Student: What surface does this minibinder cover on its target, a TetR/AcrR family transcriptional regulator from Actinomycetes?

The target sequence is: MAANPANQTLDESAEAEVSKGGRPRDPALDEVIIKATRRRLVLDGYSKMTLGDIAADAGVTRPTLYRRWPGKFELVVDALDYGFREQRNTYPNLNLDELPPLEAFTEAVRRLDPTYFNPDAMVLMGNFMGETIRTPGLMAILSEHAVEPRVNLLERTLANLQDRGAVKQGIDKSTIASMCFGSYFAAFLRADTDRAGLAEKVVQAIWPAIAVDPG

The starting binder is: LGVFKSAEELKRFVAAVYKDDAGDPDFDPEEEMDIVRRMSYEEQEKLVRDALRLFRKYGLLKERGLA

Modelled complex:
């Protein structure tokens, strides 16, 4: 046991040399740290979590963490970016641009679900909302790195469907996307057990209002 | 030391960057100052530039004492 912690210190020395064109950073180590960070964001929330606990969870030292991320705010920015990248990599192999219009819209609405791949993502977002007054930068980074990438997919899908003549011109795509996204939060707050079918219900409510030929 | 004109300037920078870590009982600002002192000039310049860019982007410069 003691020999393994000593070996981790050597990685720190190698990374100090990398700053001037030496050996690149270890992306696999960064991923382990980011996953530990996301778990702590779910369990503890931003204010209570510590880099000491994250380091212990990840099997690294605190200096190793601080060398990569100066403070927990910067670490959390990267942890939010990772969450969306992980979800995007799990999408089915479907080209939304080639799907029938109703099916493309429905899949884009499904992908708005914060729990599409990660069942704890709603709790993570809830913990950020609970801290918004106390820690003003948290909502900005949540919005940019976790919320907007999901919402932008639906807006782009709607724009493509307009180009294909399937969706009406002159609709407020931003408001429609916000309504679709918000439905998942409402279902979570209501403890709705029928969440698997929620996307279809949202589509049934919205599609007739925006489709050129609702069918 | 390096890009910082004084130990006081370095201390203010570390306090600003690690503000949200100050409540961690295992966080030692002197240890972080020592780590920054041992960085090359280029590493310190990058650290300062990246921190200012991040906090400026999210409107946190004043809140962190950097503006």
């Amino acid at each position: 046991m003691a020999a393994n912690p000593a070996n981790q210190t050597l990685d720190e020395s190698a990374e100090a040399e990398v700053s001037k064109g030496g050996r690149p950073r270890d992306p696999a180590l960064d991923e382990v740290i980011i996953k530990a960070t996301r778990r702590r964001l779910v369990l503890d929330g931003y204010s209570k979590m510590t880099l000491g606990d994250i380091a212990a969870d990840a099997g690294v030292t605190r200096p190793t963490l601080y060398r990569r991320w100066p403070g927990k705010f910067e670490l959390v920015v990267d942890a939010l970016d990772y969450g969306f990248r992980e979800q995007r990599n799990t999408y089915p192999n479907l080209n939304l641009d080639e799907l029938p219009p109703l099916e493309a819209f429905t899949e884009a609405v499904r992908r708005l679900d914060p729990t599409y791949f990660n069942p704890d993502a709603m709790v993570l977002m809830g913990n950020f909302m609970g801290e918004t007054i106390r820690t003003p930068g948290l909502m900005a980074i949540l919005s940019e790195h976790a919320v907007e990438p999901r919402v932008n997919l639906l807006e782009r899908t709607l724009a493509n469907l307009q180009d294909r003549g399937a969706v009406k011109q002159g609709i407020d795509k931003s408001t429609i996307a916000s309504m679709c996204f918000g439905s998942y939060f409402a279902a979570f707050l209501r403890a709705d057990t029928d969440r698997a079918g929620l996307a279809e219900k949202v589509v049934q409510a919205i599609w007739p209002a925006i489709a050129v030929d609702p069918g | 030391l390096g890009v910082f004109k004084s130990a006081e300037e370095l201390k203010r920078f570390v306090a600003a960057v690690y503000k949200d870590d100050a409540g961690d009982p295992d966080f030692d600002p002197e240890e972080e100052m020592d780590i920054v002192r041992r960085m090359s000039y280029e590493e310190q310049e990058k650290l300062v530039r990246d921190a200012l860019r991040l906090f400026r982007k999210y409107g946190l410069l004043k809140e962190r004492g950097l503006a």

Tutor: It lies across the target's Tyr66, Pro70 and Phe73, reaching charged residues such as Arg62 and Glu144. All the structures and outcomes here are computed, not measured.

Student: What does L47Y do in the first trial?

Tutor: Predicted binding is weaker. Leu47, in the binder's third helix, rests on target Pro70, whereas the tyrosine meets target Pro63 and the binder sits differently. The larger ring may not fit the original arrangement in this sequence. The starting design remains the current lead.

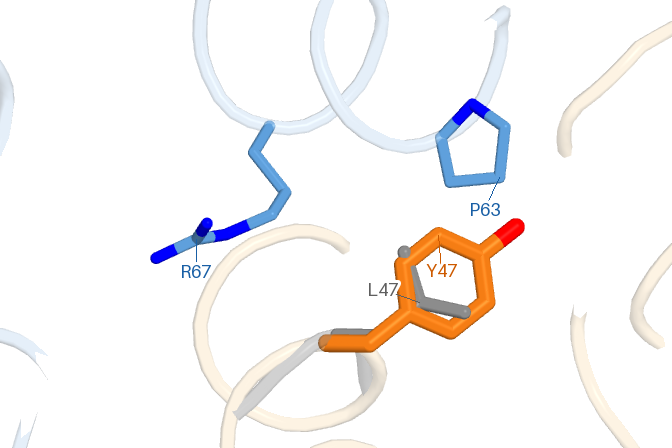
L47Y near target Pro63 and Arg67, with the old binder overlaid on the new pose, the old side chain gray, the new one orange and target residues blue. The close-ups each come from a single predicted structure, whose polar contacts are dashed; only those that persist from model to model count as bonds in the text.

Student: What about D21H, L54K and Y58E together?

Tutor: Computed binding goes down sharply, and no reliable pose emerges. In the current lead, binder Asp21 hydrogen-bonds to the backbone of target Lys72, Leu54 lies against target Phe73 and Glu74, and Tyr58 hydrogen-bonds to target Glu144 and His145. The new charges may suit that surface poorly, but no change is isolated.

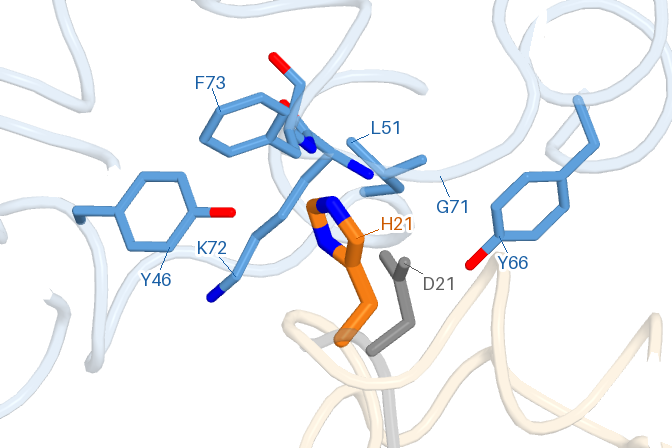
D21H overlaid on the earlier pose, near target Gly71 and Lys72.

Student: And D21Y, D24Y and L54N?

Tutor: This is a far poorer predicted binder, with no dependable placement. Bulky rings replace binder Asp21, beside target Lys72, and loop residue Asp24, beside target Thr50, while position 54 turns polar next to target Phe73. Crowding and lost hydrophobic contact are both plausible causes.

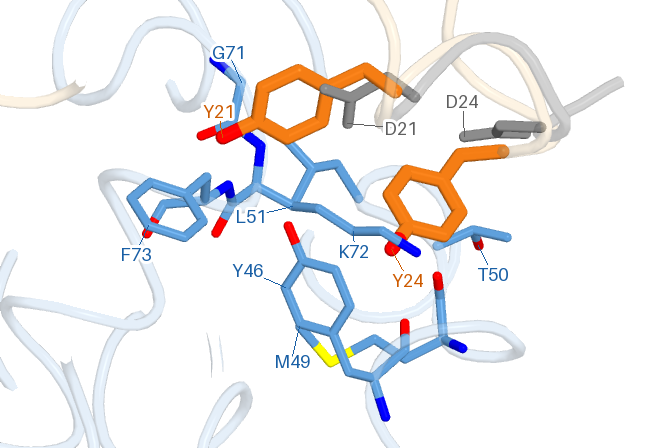
D21Y and D24Y overlaid on the earlier pose, near target Thr50, Leu51 and Lys72.

Student: How do D20H and E32D fare?

Tutor: The predicted effect is strongly negative. Asp20, in the binder's first helix, normally hydrogen-bonds to target Tyr46, and Glu32, in its second, leans on target Tyr66. Histidine might disrupt the bond, or the shorter aspartate fall short, but the variant's pose is too uncertain to tell.

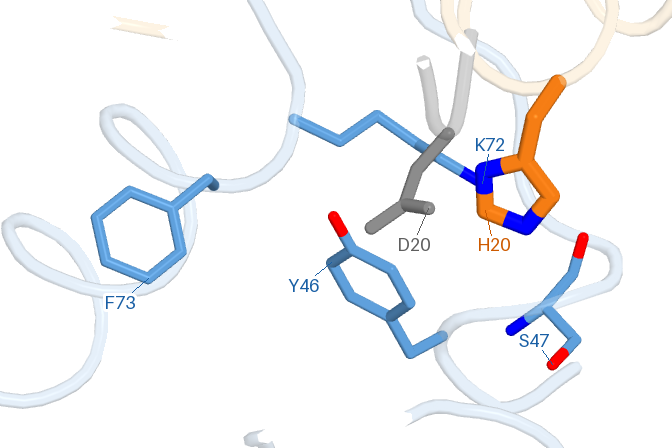
D20H beside target Tyr46 and Lys72.

Student: What happens with D20L, E43K and L47Y?

Tutor: Predicted binding is much weaker, and the binder finds no convincing position. Leucine cannot make binder Asp20's side-chain hydrogen bond, and lysine reverses the charge of binder Glu43, which bonds to target Ser19. Either could matter, as could the tyrosine.

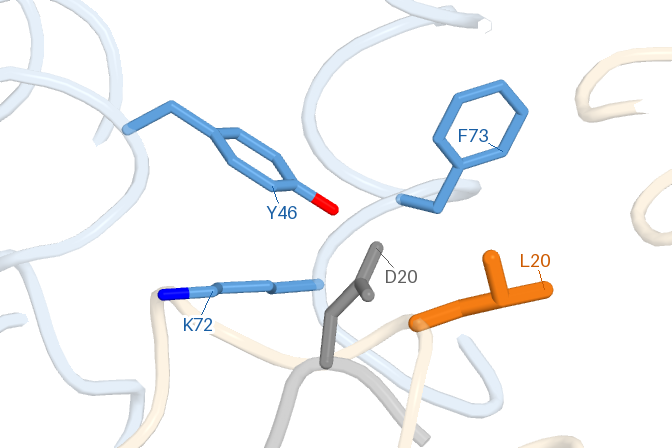
D20L overlaid on the earlier pose, near target Tyr46, Lys72 and Phe73.

Student: What does E43N do alone?

Tutor: Computed binding goes down, so the starting design is still the current lead. The new pose is unreliable, but asparagine is shorter and uncharged, which suggests that glutamate's reach or charge matters where the third helix meets the target's Ser19 loop.

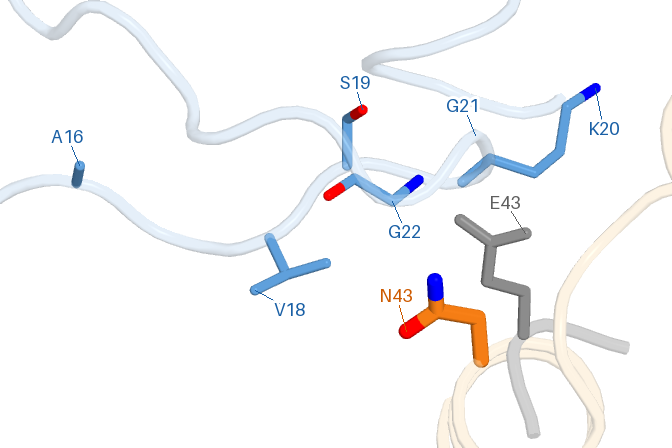
E43N beside target Ser19, Lys20 and Gly21.

Student: How about Y18F, L47Y and K57R?

Tutor: Predicted binding is stronger, and all three changes enter the current lead. Binder Phe18 keeps the tyrosine's contacts with target Tyr66, Pro70 and Gly71, so the hydroxyl seems dispensable. Binder Arg57 preserves the salt bridge to target Glu144, and Tyr47 sits on target Pro70, as leucine does. These similar contacts don't explain the gain. Since L47Y alone is unfavorable, its effect may depend on its companions, or be outweighed by them.

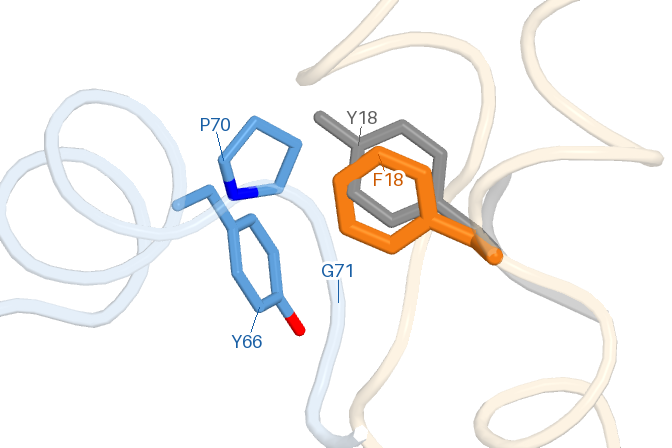
Y18F beside target Tyr66, Pro70 and Gly71.

Student: What does E43I do to that design?

Tutor: The predicted effect is negative. Binder Glu43 lies against target Gly21 in the current lead, while isoleucine meets target Val18. Elsewhere, contacts with target Leu51 appear, but binder Asp26 loses its backbone hydrogen bond to target Arg62. As with asparagine, giving up a long acidic side chain may be the cost.

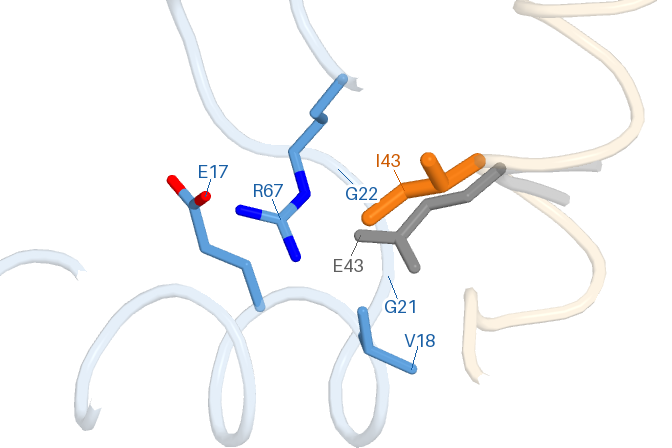
E43I near target Val18, Gly21 and Arg67, with the old binder overlaid on the new pose.

Student: And the trial with D26V and F27R?

Tutor: It gives a poorer predicted binder. The binder's loop loses Asp26's backbone bond to target Arg62 and Phe27's contact with target Tyr66, and both replacements only graze Arg62. Removing an acid and adding a positive charge beside that arginine is probably unhelpful, as is losing the ring.

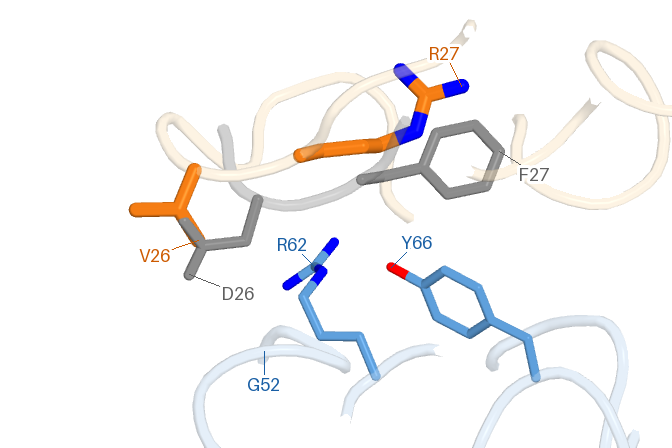
D26V and F27R beside target Arg62 and Tyr66.

Student: What comes of F18W, D20N and F55V?

Tutor: Computed binding goes down steeply, with no trustworthy pose. Tryptophan may crowd binder Phe18's place by target Pro70, asparagine removes the charge next to target Tyr46, and valine shrinks a residue that only brushes target Phe73. Their separate effects are unknown.

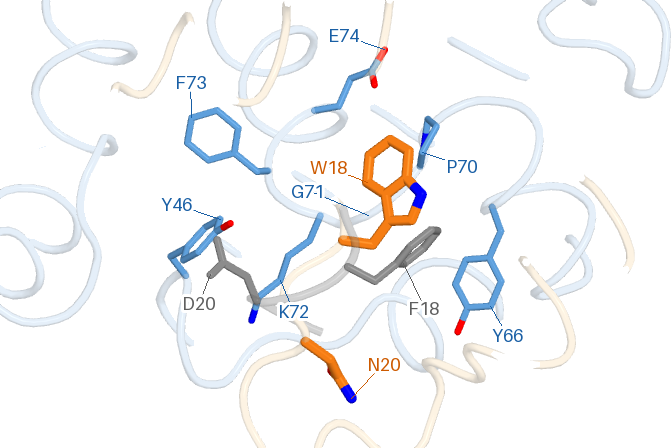
F18W and D20N overlaid on the earlier pose, near target Tyr46, Tyr66 and Pro70.

Student: What about I35V?

Tutor: Computed binding goes up, making this the current lead. Ile35, in the binder's second helix, rests on target Pro63, while valine, one carbon smaller, just skims target Arg67. Less bulk might let neighboring residues settle better, though the contacts offer no clear explanation.

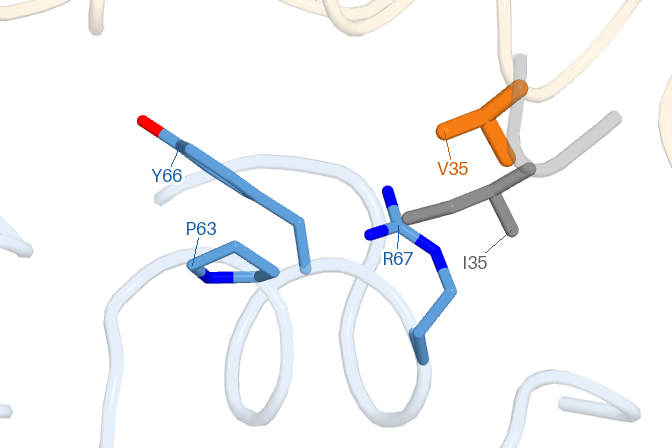
I35V beside target Pro63, Tyr66 and Arg67.

Student: How do D26E and E32V turn out?

Tutor: The predicted effect is positive, and both are carried forward. Binder Asp26 hardly reaches target Arg62 in the preceding design, whereas Glu26 makes a salt bridge and a backbone hydrogen bond with it. Binder Val32 keeps glutamate's contact with target Tyr66. Contacts also form with target Leu51 and Pro63, although binder Tyr58 leaves target Phe73. A longer acid plausibly suits the arginine, and a nonpolar side chain the ring, but the credit cannot be divided.

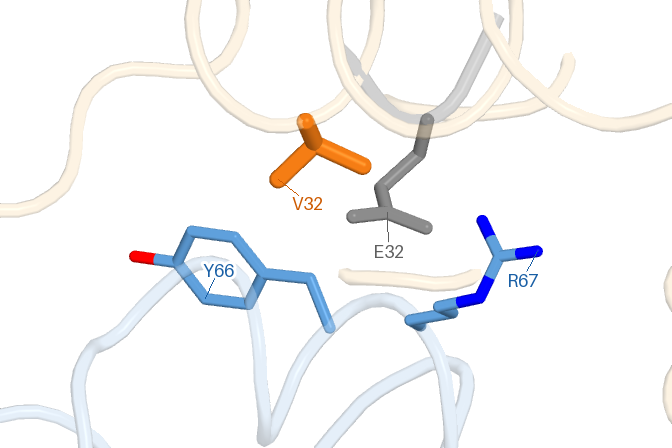
E32V beside target Tyr66 and Arg67.

Student: What does R57K do?

Tutor: Predicted binding is about the same, and the current lead keeps Arg57. Either residue forms the salt bridge with target Glu144, so either positive side chain appears to serve.

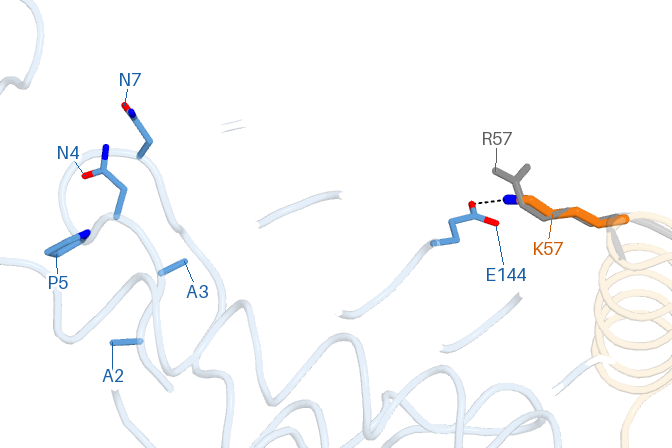
R57K beside target Glu144, Asn4 and Pro5.

Student: And F18M, D50I and Y58Q?

Tutor: That makes a much poorer predicted binder, and its pose shifts. Binder Met18 loses the ring's contacts with target Leu51 and Pro70. Binder Gln58 still touches target Ile141 and bonds to Glu144, but loses target Ala140 and His145. Binder Ile50 removes an acid near target Glu74 and lies against that residue and Pro70. Losing the aromatic rings may outweigh any relief from repulsion.

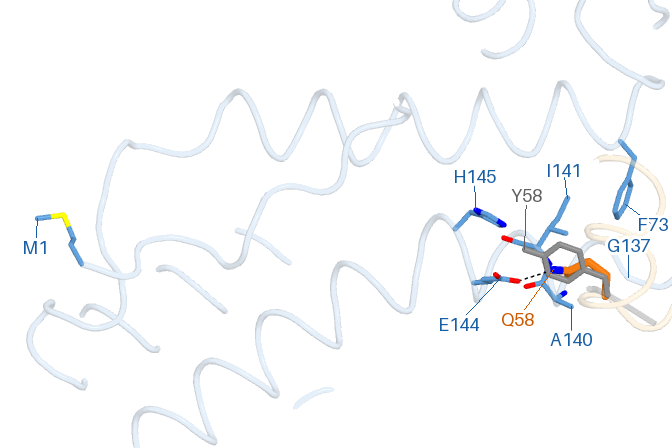
Y58Q beside target Ala140, Ile141, Glu144 and His145.

Student: What happens with R38S, K46A and D50T?

Tutor: Computed binding is essentially unchanged, so the current lead stays. Binder Ser38 hydrogen-bonds to target Arg67, where the arginine has no steady partner, and position 46 remains peripheral. Binder Thr50 replaces the acid near target Glu74, which gains a salt bridge to binder Arg53. However, binder Asp20 and Asp21 lose their hydrogen bonds with target Lys72, so gains and losses may cancel.

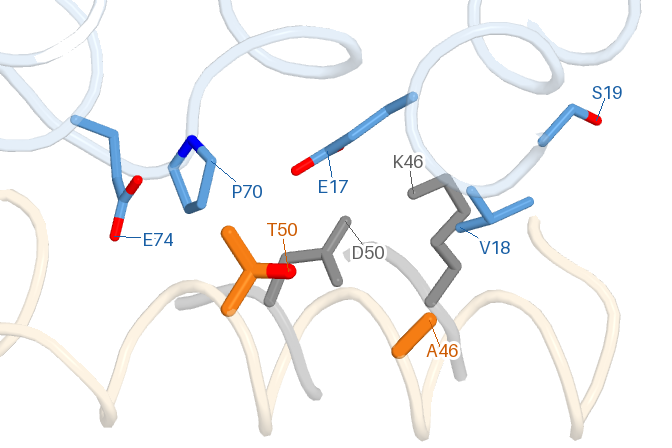
D50T and K46A beside target Val18, Ser19, Pro70 and Glu74.

Student: Which design is best overall?

Tutor: The one carrying Y18F, D26E, E32V, I35V, L47Y and K57R, a far better predicted binder than the start: LGVFKSAEELKRFVAAVFKDDAGDPEFDPEEVMDVVRRMSYEEQEKYVRDALRLFRRYGLLKERGLA

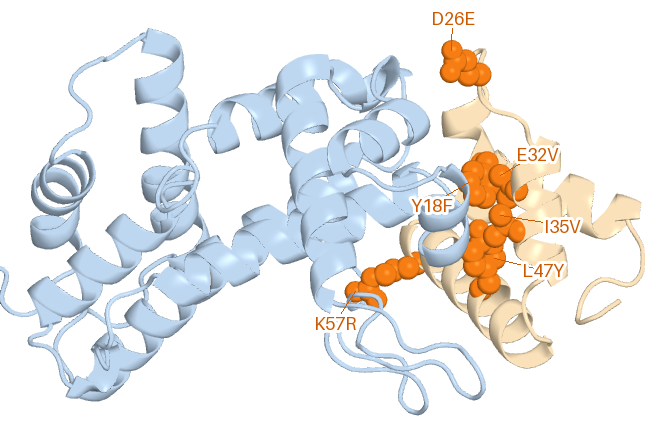
The whole final complex, with the target pale blue, the binder pale orange and side chains that differ from the start as orange spheres.

Student: So what does this target want from a binder?

Tutor: The predictions favor a nonpolar center with polar edges. Binder Phe18, Phe27 and Tyr47 bring rings to the target's Tyr66 and Pro70 patch, with Tyr47 also bonding to that tyrosine's backbone in the final design. Compact valines at binder positions 32 and 35 fit alongside. Binder Leu54 covers target Phe73, while Tyr58 combines a ring against target Ile141 with hydrogen bonds to Glu144 and His145 there.

At the edges, they favor binder aspartates at 20 and 21 near target Tyr46 and Lys72, glutamate at 26 for target Arg62, and lysine or arginine at 57 for target Glu144. They also favor binder Glu43, which ends up paired with target Arg23 and Arg67.

They argue most directly against replacing that glutamate. From combined changes only, they also discourage replacing the binder's Asp20 or Asp21, removing its rings at 18, 27 or 58, making position 54 polar, or placing positive charge beside target Arg62.